# Shaping a nanobody against the ATP synthase epsilon chain

Let's begin with one glutamate. It sits on a strand of our target, the ATP synthase epsilon chain from Pseudomonadota, and a whole stretch of our nanobody's CDR2 backbone hydrogen bonds to it.

Here is the target: MTEKIAFDLVSPERLLLSGEAEIITVPGADGDMGVMVGHMPLISTLRPGVIDVKGGTNGDERFYVTGGFVEISPGKLTVLAEEAVPVAELDAAALDLRIKNAEEDVALAKSDNERTKAQEALDYVRGLRSTL

And here is the starting nanobody: EVQLVESGGGLVQPGGSLRLSCAASGNTFSSHLMSWVRQAPGKGLEWIGRIFLGGSTHYNPSLQSLVTISRDNSKNTLYLQMNSLRAEDTATYYCAREDVRSGLKMDYWGQGTTVTVSS

This is the structural model for those sequences.
Amino acid sequence: MTEKIAFDLVSPERLLLSGEAEIITVPGADGDMGVMVGHMPLISTLRPGVIDVKGGTNGDERFYVTGGFVEISPGKLTVLAEEAVPVAELDAAALDLRIKNAEEDVALAKSDNERTKAQEALDYVRGLRSTL
Amino acid sequence: EVQLVESGGGLVQPGGSLRLSCAASGNTFSSHLMSWVRQAPGKGLEWIGRIFLGGSTHYNPSLQSLVTISRDNSKNTLYLQMNSLRAEDTATYYCAREDVRSGLKMDYWGQGTTVTVSS
């Protein structure tokens, strides 16, 4: 019987998921980190990427995050995500359309500030699409 | 609506100890990093430290030996324990909420509680 680690996935506005899992892989600052019960305590920033939950309460799940923090304490992992989206909710066709629209927004931007915001939006949607 | 209210300030003798509290309203306390910041009379803001959701802390290295930050998520309360206080620790002390979405910019501040360290 494989031991499980407790985890919370949290955004500033709400608790997104709370449960147990055999291993949770997070996109840490220095690369992907697999976290199991017994992992040493640490805090790391998250890069944009996928949180992969294996052997969880609801089976296997994946979430795309844009950034945030992971905090590992004895027996528990807490992820504070800037934004998090369940990959299962994503639709490739809808994302392809959103990417096309975001590319047009970058092309039509008239200032450096507007272009930077448009590029960030495009990078976000491309990140979501890359999970499919 | 998010509100932060500090308490526990007052007059304390040099070498003394004091524990400040910060009561947070609303249901988002447990999902945010929290910081303590102080401002001595006539000086700028000085960051004291931050505490993560599960209790892990980062401190200003110059203050690390004097302070301990803790939180009780079930009571929506942030604490600052200060020991071995000196006259230079006289300041207004603020709790602040950090917003992970803005690169840890502090989006809500309390009104502050004043600590005076004097004989």

Every structure and binding outcome you'll meet is computed, with nothing measured at the bench. Numbering is sequential along each chain, without an antibody scheme.

That glutamate is the target's E71, and its partners are binder residues L53 through S56. Nearby, the target's strands present a hydrophobic patch of I43, F69 and L80, while its loops supply P12 and the acidic E13, E82 and E83. We compare each mutant with the best design so far, which we'll call the working design. Changes are always in the binder.

## 1. S31R and F52I

We start with S31 in CDR1, which rests on the target's P12 and hydrogen bonds to its backbone, and F52 in CDR2, which lies against I43, F69 and E71. With arginine and isoleucine in their places, computed binding goes down sharply. No reliable pose emerges, and we can't divide the blame from this pair.

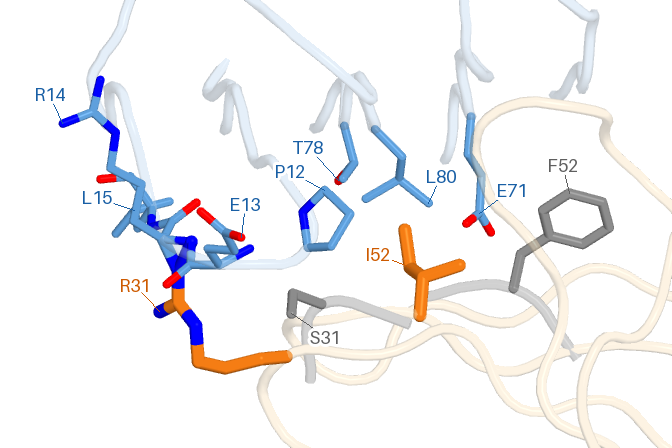
S31R and F52I near target P12, E13, E71 and L80, with old side chains gray, new ones orange and target residues blue. Throughout, dashed lines are the polar contacts of just the one model drawn; the discussion ignores those that don't recur across predictions.

## 2. L53V

Now valine replaces L53, whose side chain touches the target's T78 and L80 while its backbone bonds to E71. This mutant scores far below the working design, and its placement is uncertain. Perhaps the shorter valine cannot reach those side chains.

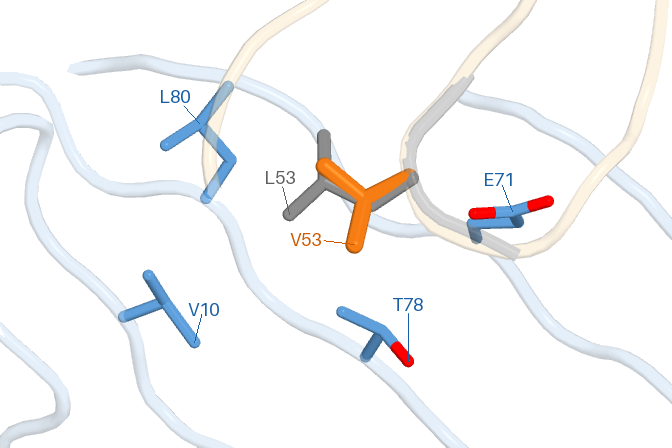
L53V laid onto the earlier pose, with target V10, E71, T78 and L80.

## 3. S31V

Back at the target's P12, we trade its hydrogen-bonding partner S31 for valine. Computed binding goes down. V31 makes no lasting contact, and the binder's L53 loses its backbone bond to E71. A small polar residue may suit this spot better than a branched, greasy one.

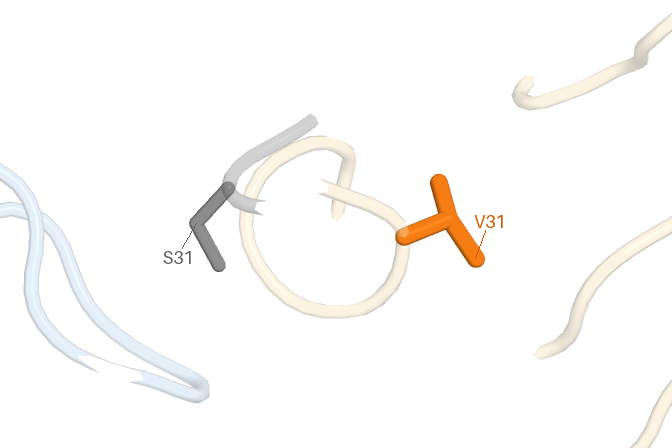
S31V, with the old binder laid onto the new pose and no target residue drawn.

## 4. F52L

What if leucine takes over from F52, against the target's I43, F69 and E71? Computed binding goes down a long way, leaving no pose we can trust. Leucine is still hydrophobic, so the ring's size or flat shape probably matters.

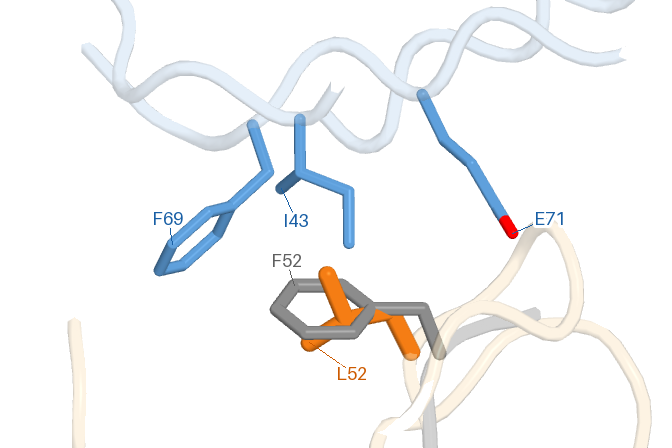
F52L laid onto the earlier pose, beside target I43, F69 and E71.

## 5. R101F

Over in CDR3, R101 leans on the target's P12 and E82 and forms a salt bridge with E13. Make it phenylalanine, and the mutant scores below the working design. The pose shifts: the ring meets P12, G68, L80, A81 and E82, while the binder's V100 loses P12, L80 and E82. It seems to displace its neighbor as well as giving up the salt bridge.

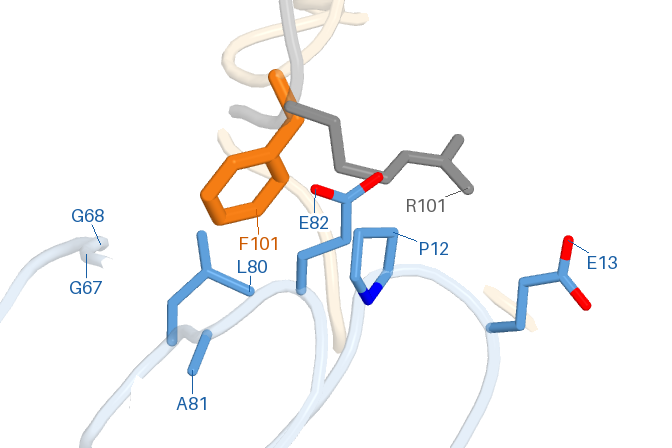
R101F among target P12, E13, G68, L80, A81 and E82.

## 6. F52I

Here isoleucine replaces F52, the ring on the target's I43, F69 and E71, with no accompanying change. The result scores far below the working design and has no dependable pose. So this change alone is enough for a large loss, plausibly because a branched chain covers the patch poorly.

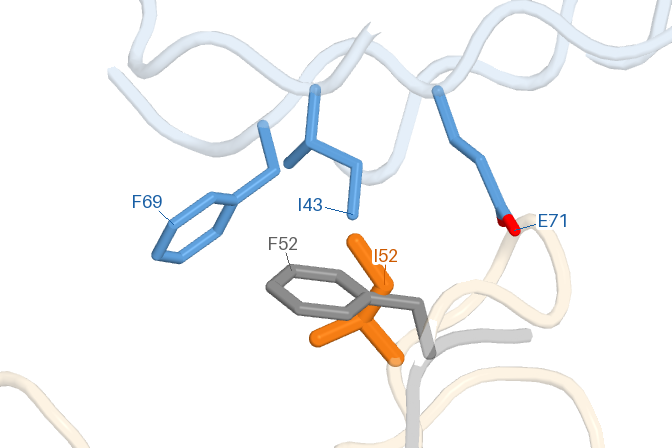
F52I laid onto the earlier pose, with target I43, F69 and E71.

## 7. V100P

V100 in CDR3 nestles among the target's P12, F69, L80 and E82. With proline there, computed binding goes down steeply. The complex is too uncertain to read, but proline restricts the backbone and may bend the loop out of shape.

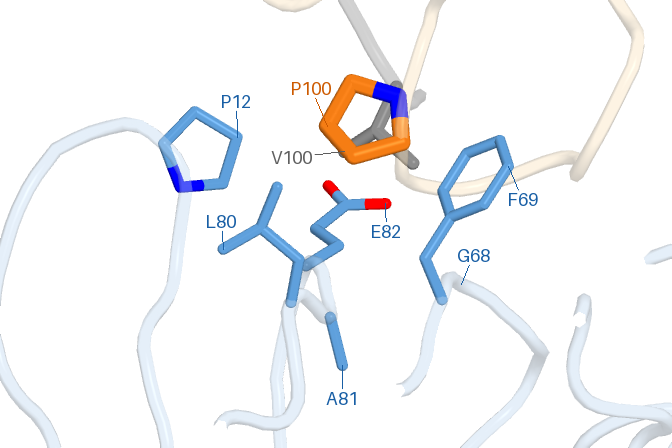
V100P with target P12, F69, L80 and E82.

## 8. S31K and F52M

Next, lysine replaces S31 at the target's P12, and methionine replaces F52 at I43, F69 and E71. The pair scores far below the working design, without a convincing pose. Losing either the small serine or the aromatic ring could be responsible.

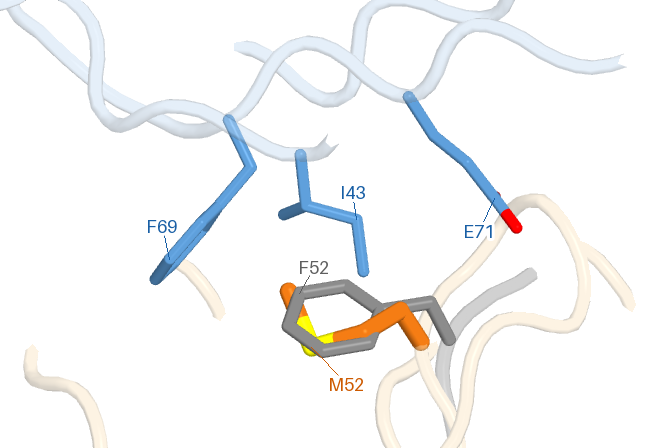
F52M laid onto the earlier pose, near target I43, F69 and E71.

## 9. L33I and G55H

L33 in CDR1 only grazes the target's L80, and G55 in CDR2 bonds to E71 through its backbone. They become isoleucine and histidine. Computed binding goes up, and we carry both changes forward. I33 now sits against F69 and L80, H55 keeps the backbone bond, and the binder's L53 also reaches the target's V10. Fuller hydrophobic packing is a likely reason, although neither change is tested alone.

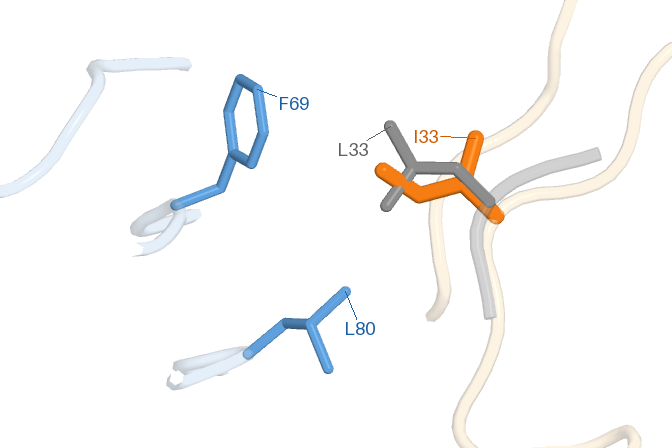
L33I beside target F69 and L80.

## 10. S31P

This time proline replaces S31, the serine that touches and hydrogen bonds to the target's P12. We land far below the working design in computed binding, with no settled pose. Proline can donate no hydrogen bond and may also distort CDR1.

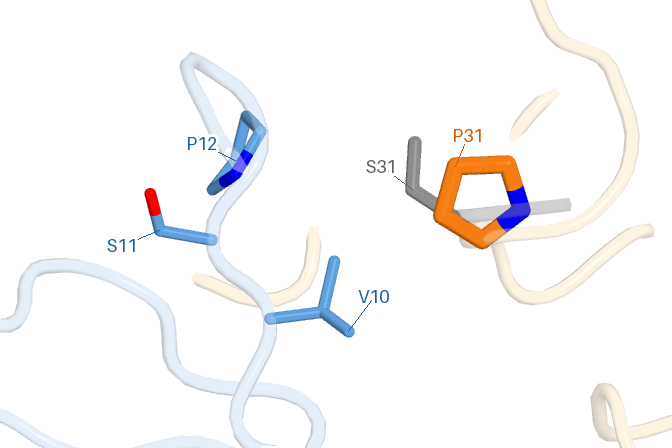
S31P near target V10, S11 and P12.

## 11. T28L and V100F

T28 in CDR1, just brushing the target's P12 and E13, becomes leucine. V100, on P12, F69, L80 and E82, becomes phenylalanine. Computed binding goes down heavily. Yet L28 rests on E13, F100 adds G68 and A81 to valine's contacts, and the binder's F52 regains a contact with E71. The contacts don't explain this loss; crowding by the larger ring is only a guess.

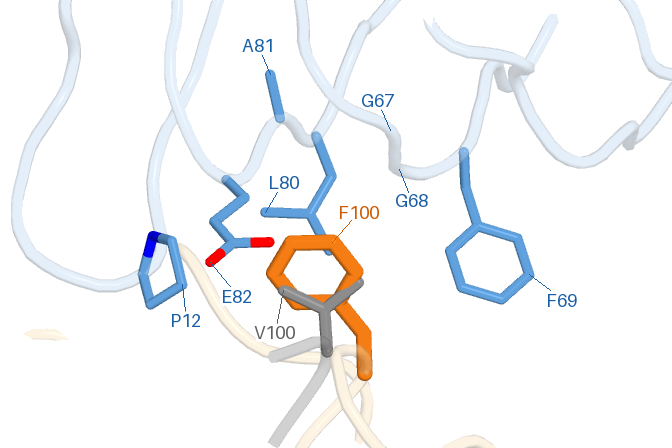
V100F among target P12, G68, F69, L80, A81 and E82.

## 12. F52L

In our current working design, F52 touches the target's I43 and F69. Put leucine there, and the mutant scores far lower, again with no trustworthy placement. Apparently I33 and H55 cannot make up for the missing ring.

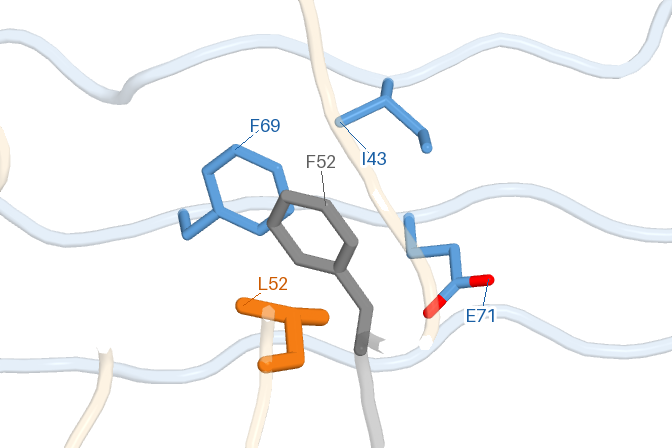
F52L with target I43, F69 and E71.

## 13. G54L and R101F

Leucine replaces G54, a backbone partner of the target's E71. Phenylalanine replaces R101, which touches P12 and E82, pairs with E13 and bonds to the E82 backbone. Together they score below the working design.

L54 keeps its backbone bond and spreads over E71, S73, K76, L77 and T78, while F101 finds the same partners as in mutant 5. But the binder's L53 loses V10 and L80, and V100 loses P12. The new bulk may come at its neighbors' expense, and the salt bridge is gone too.

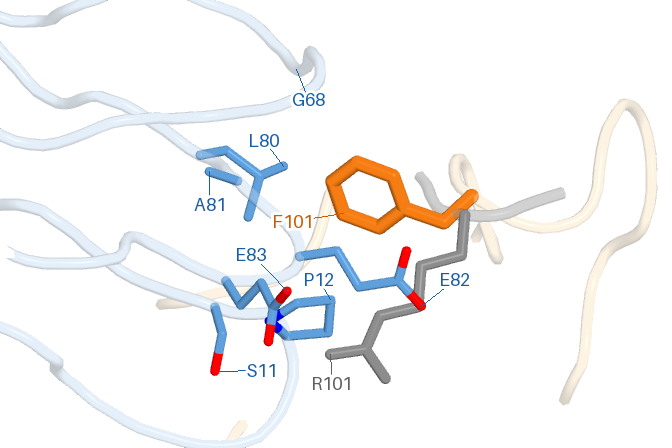
R101F with target P12, G68, L80, A81 and E82.

## 14. T28P

Now proline goes in for T28, which lightly skims the target's P12 and E13. This mutant scores above the working design and takes its place. P28 settles against E13, and the binder's R101 gains a salt bridge with E83. Proline may steady CDR1 in a useful shape, though the link to that new bridge is unclear.

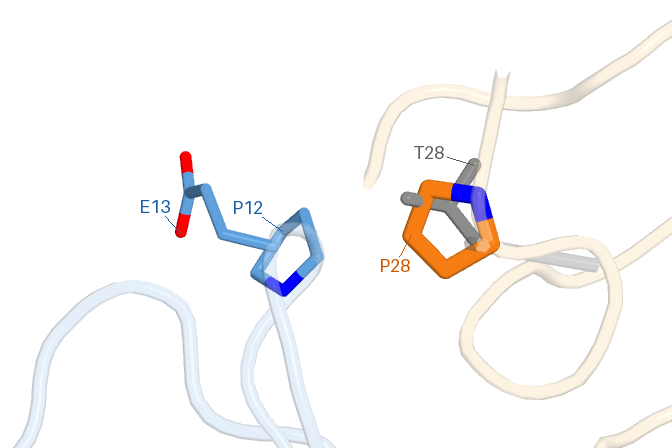
T28P beside target P12 and E13.

## 15. L104H

L104 in CDR3 lies against the target's F69. Swap in histidine, and computed binding goes down. H104 still touches F69, so the contacts alone give no explanation. Presumably the more polar side chain is a poorer match for that hydrophobic ring.

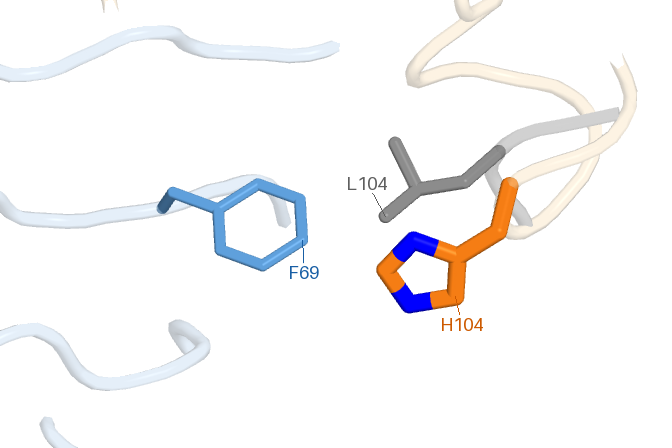
L104H next to target F69.

## 16. F52L and S56R

Leucine replaces F52 at the target's I43 and F69. Arginine replaces S56, which touches I43 and E71 and bonds to E71 through both backbone and side chain. The mutant scores far below the working design, and no clear pose appears. F52L alone was very costly earlier, so we learn little about the arginine.

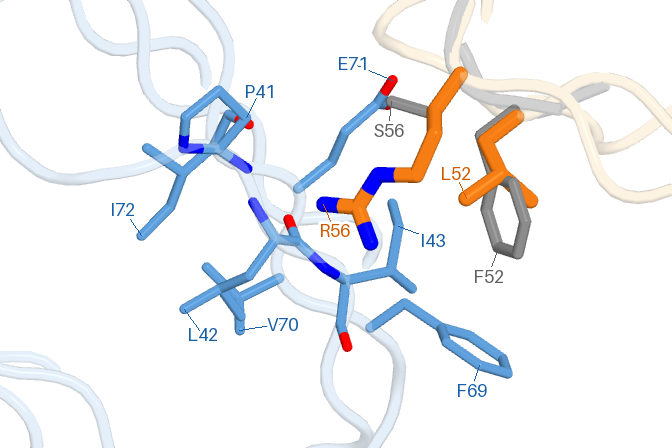
S56R and F52L laid onto the earlier pose, with target I43, F69 and E71.

## 17. R101E

Let's reverse a charge. R101, which contacts the target's P12 and E82 and bridges to E13 and E83, becomes glutamate. Computed binding goes down markedly. The nanobody adopts a different pose, where E101 pairs with the target's R98, touches L128 and makes a backbone bond to Y124. Repulsion from the acidic loops is the likely cause.

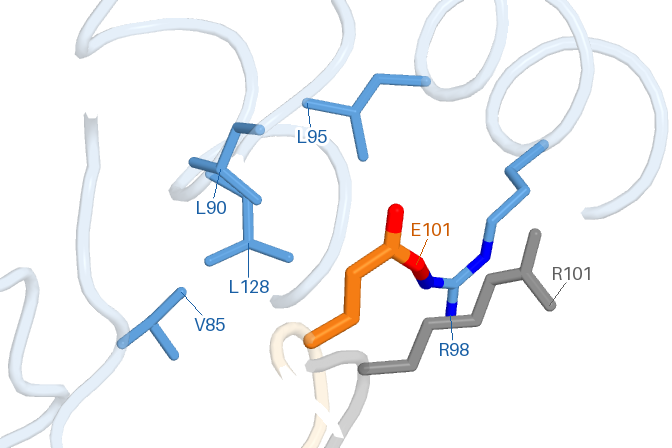
R101E, with the old binder laid onto the new pose, near target L95, R98 and L128.

## 18. G54H

G54 offers its backbone to the target's E71, and here it becomes histidine. This scores far below the working design, with no credible pose. Leucine kept the backbone bond here, so a side chain can fit, but the turn may be more comfortable with glycine.

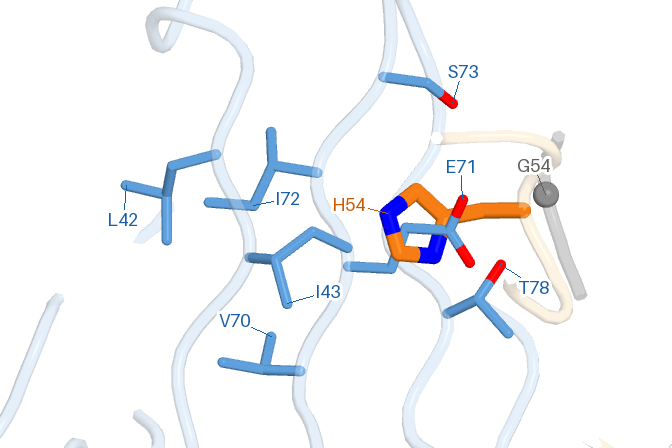
G54H laid onto the earlier pose, near target I43, E71, S73 and T78.

## What this target wants

The best design is mutant 14, carrying T28P, L33I and G55H. Its computed binding is far above the start's, and its interface is predicted with confidence.

Here is its sequence: EVQLVESGGGLVQPGGSLRLSCAASGNPFSSHIMSWVRQAPGKGLEWIGRIFLGHSTHYNPSLQSLVTISRDNSKNTLYLQMNSLRAEDTATYYCAREDVRSGLKMDYWGQGTTVTVSS

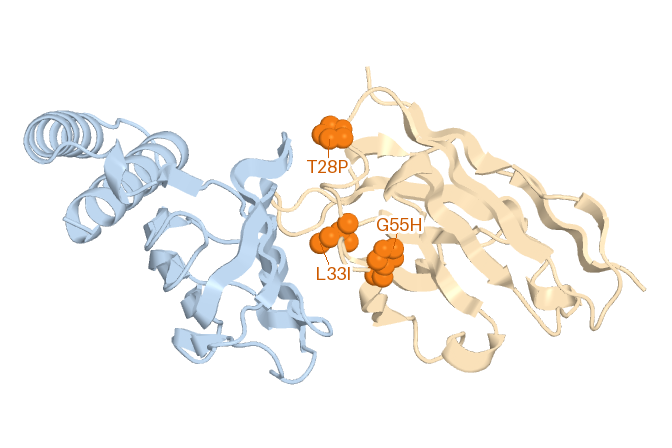
The whole final complex, target pale blue and binder pale orange, with the side chains from T28P, L33I and G55H as orange spheres.

So what do the predictions favor? At the target's E71, they favor backbone hydrogen bonds from binder positions 53 through 56, with glycine at 54, a serine hydroxyl at 56 and room for histidine at 55. Over the hydrophobic patch, they favor the binder's aromatic F52, supported by aliphatic I33, L53, V100 and L104. Around the target's P12 and E13, they favor small, polar S31 alongside H32 and P28, with a positive R101 bridging E13 and E83.

They disfavor losing the ring at 52, shortening 53, replacing the serine at 31, putting proline at 100 or histidine at 104, and removing or reversing the charge at 101. And be wary of bulk for its own sake: in these models, a side chain can touch more of the target while the design as a whole scores lower.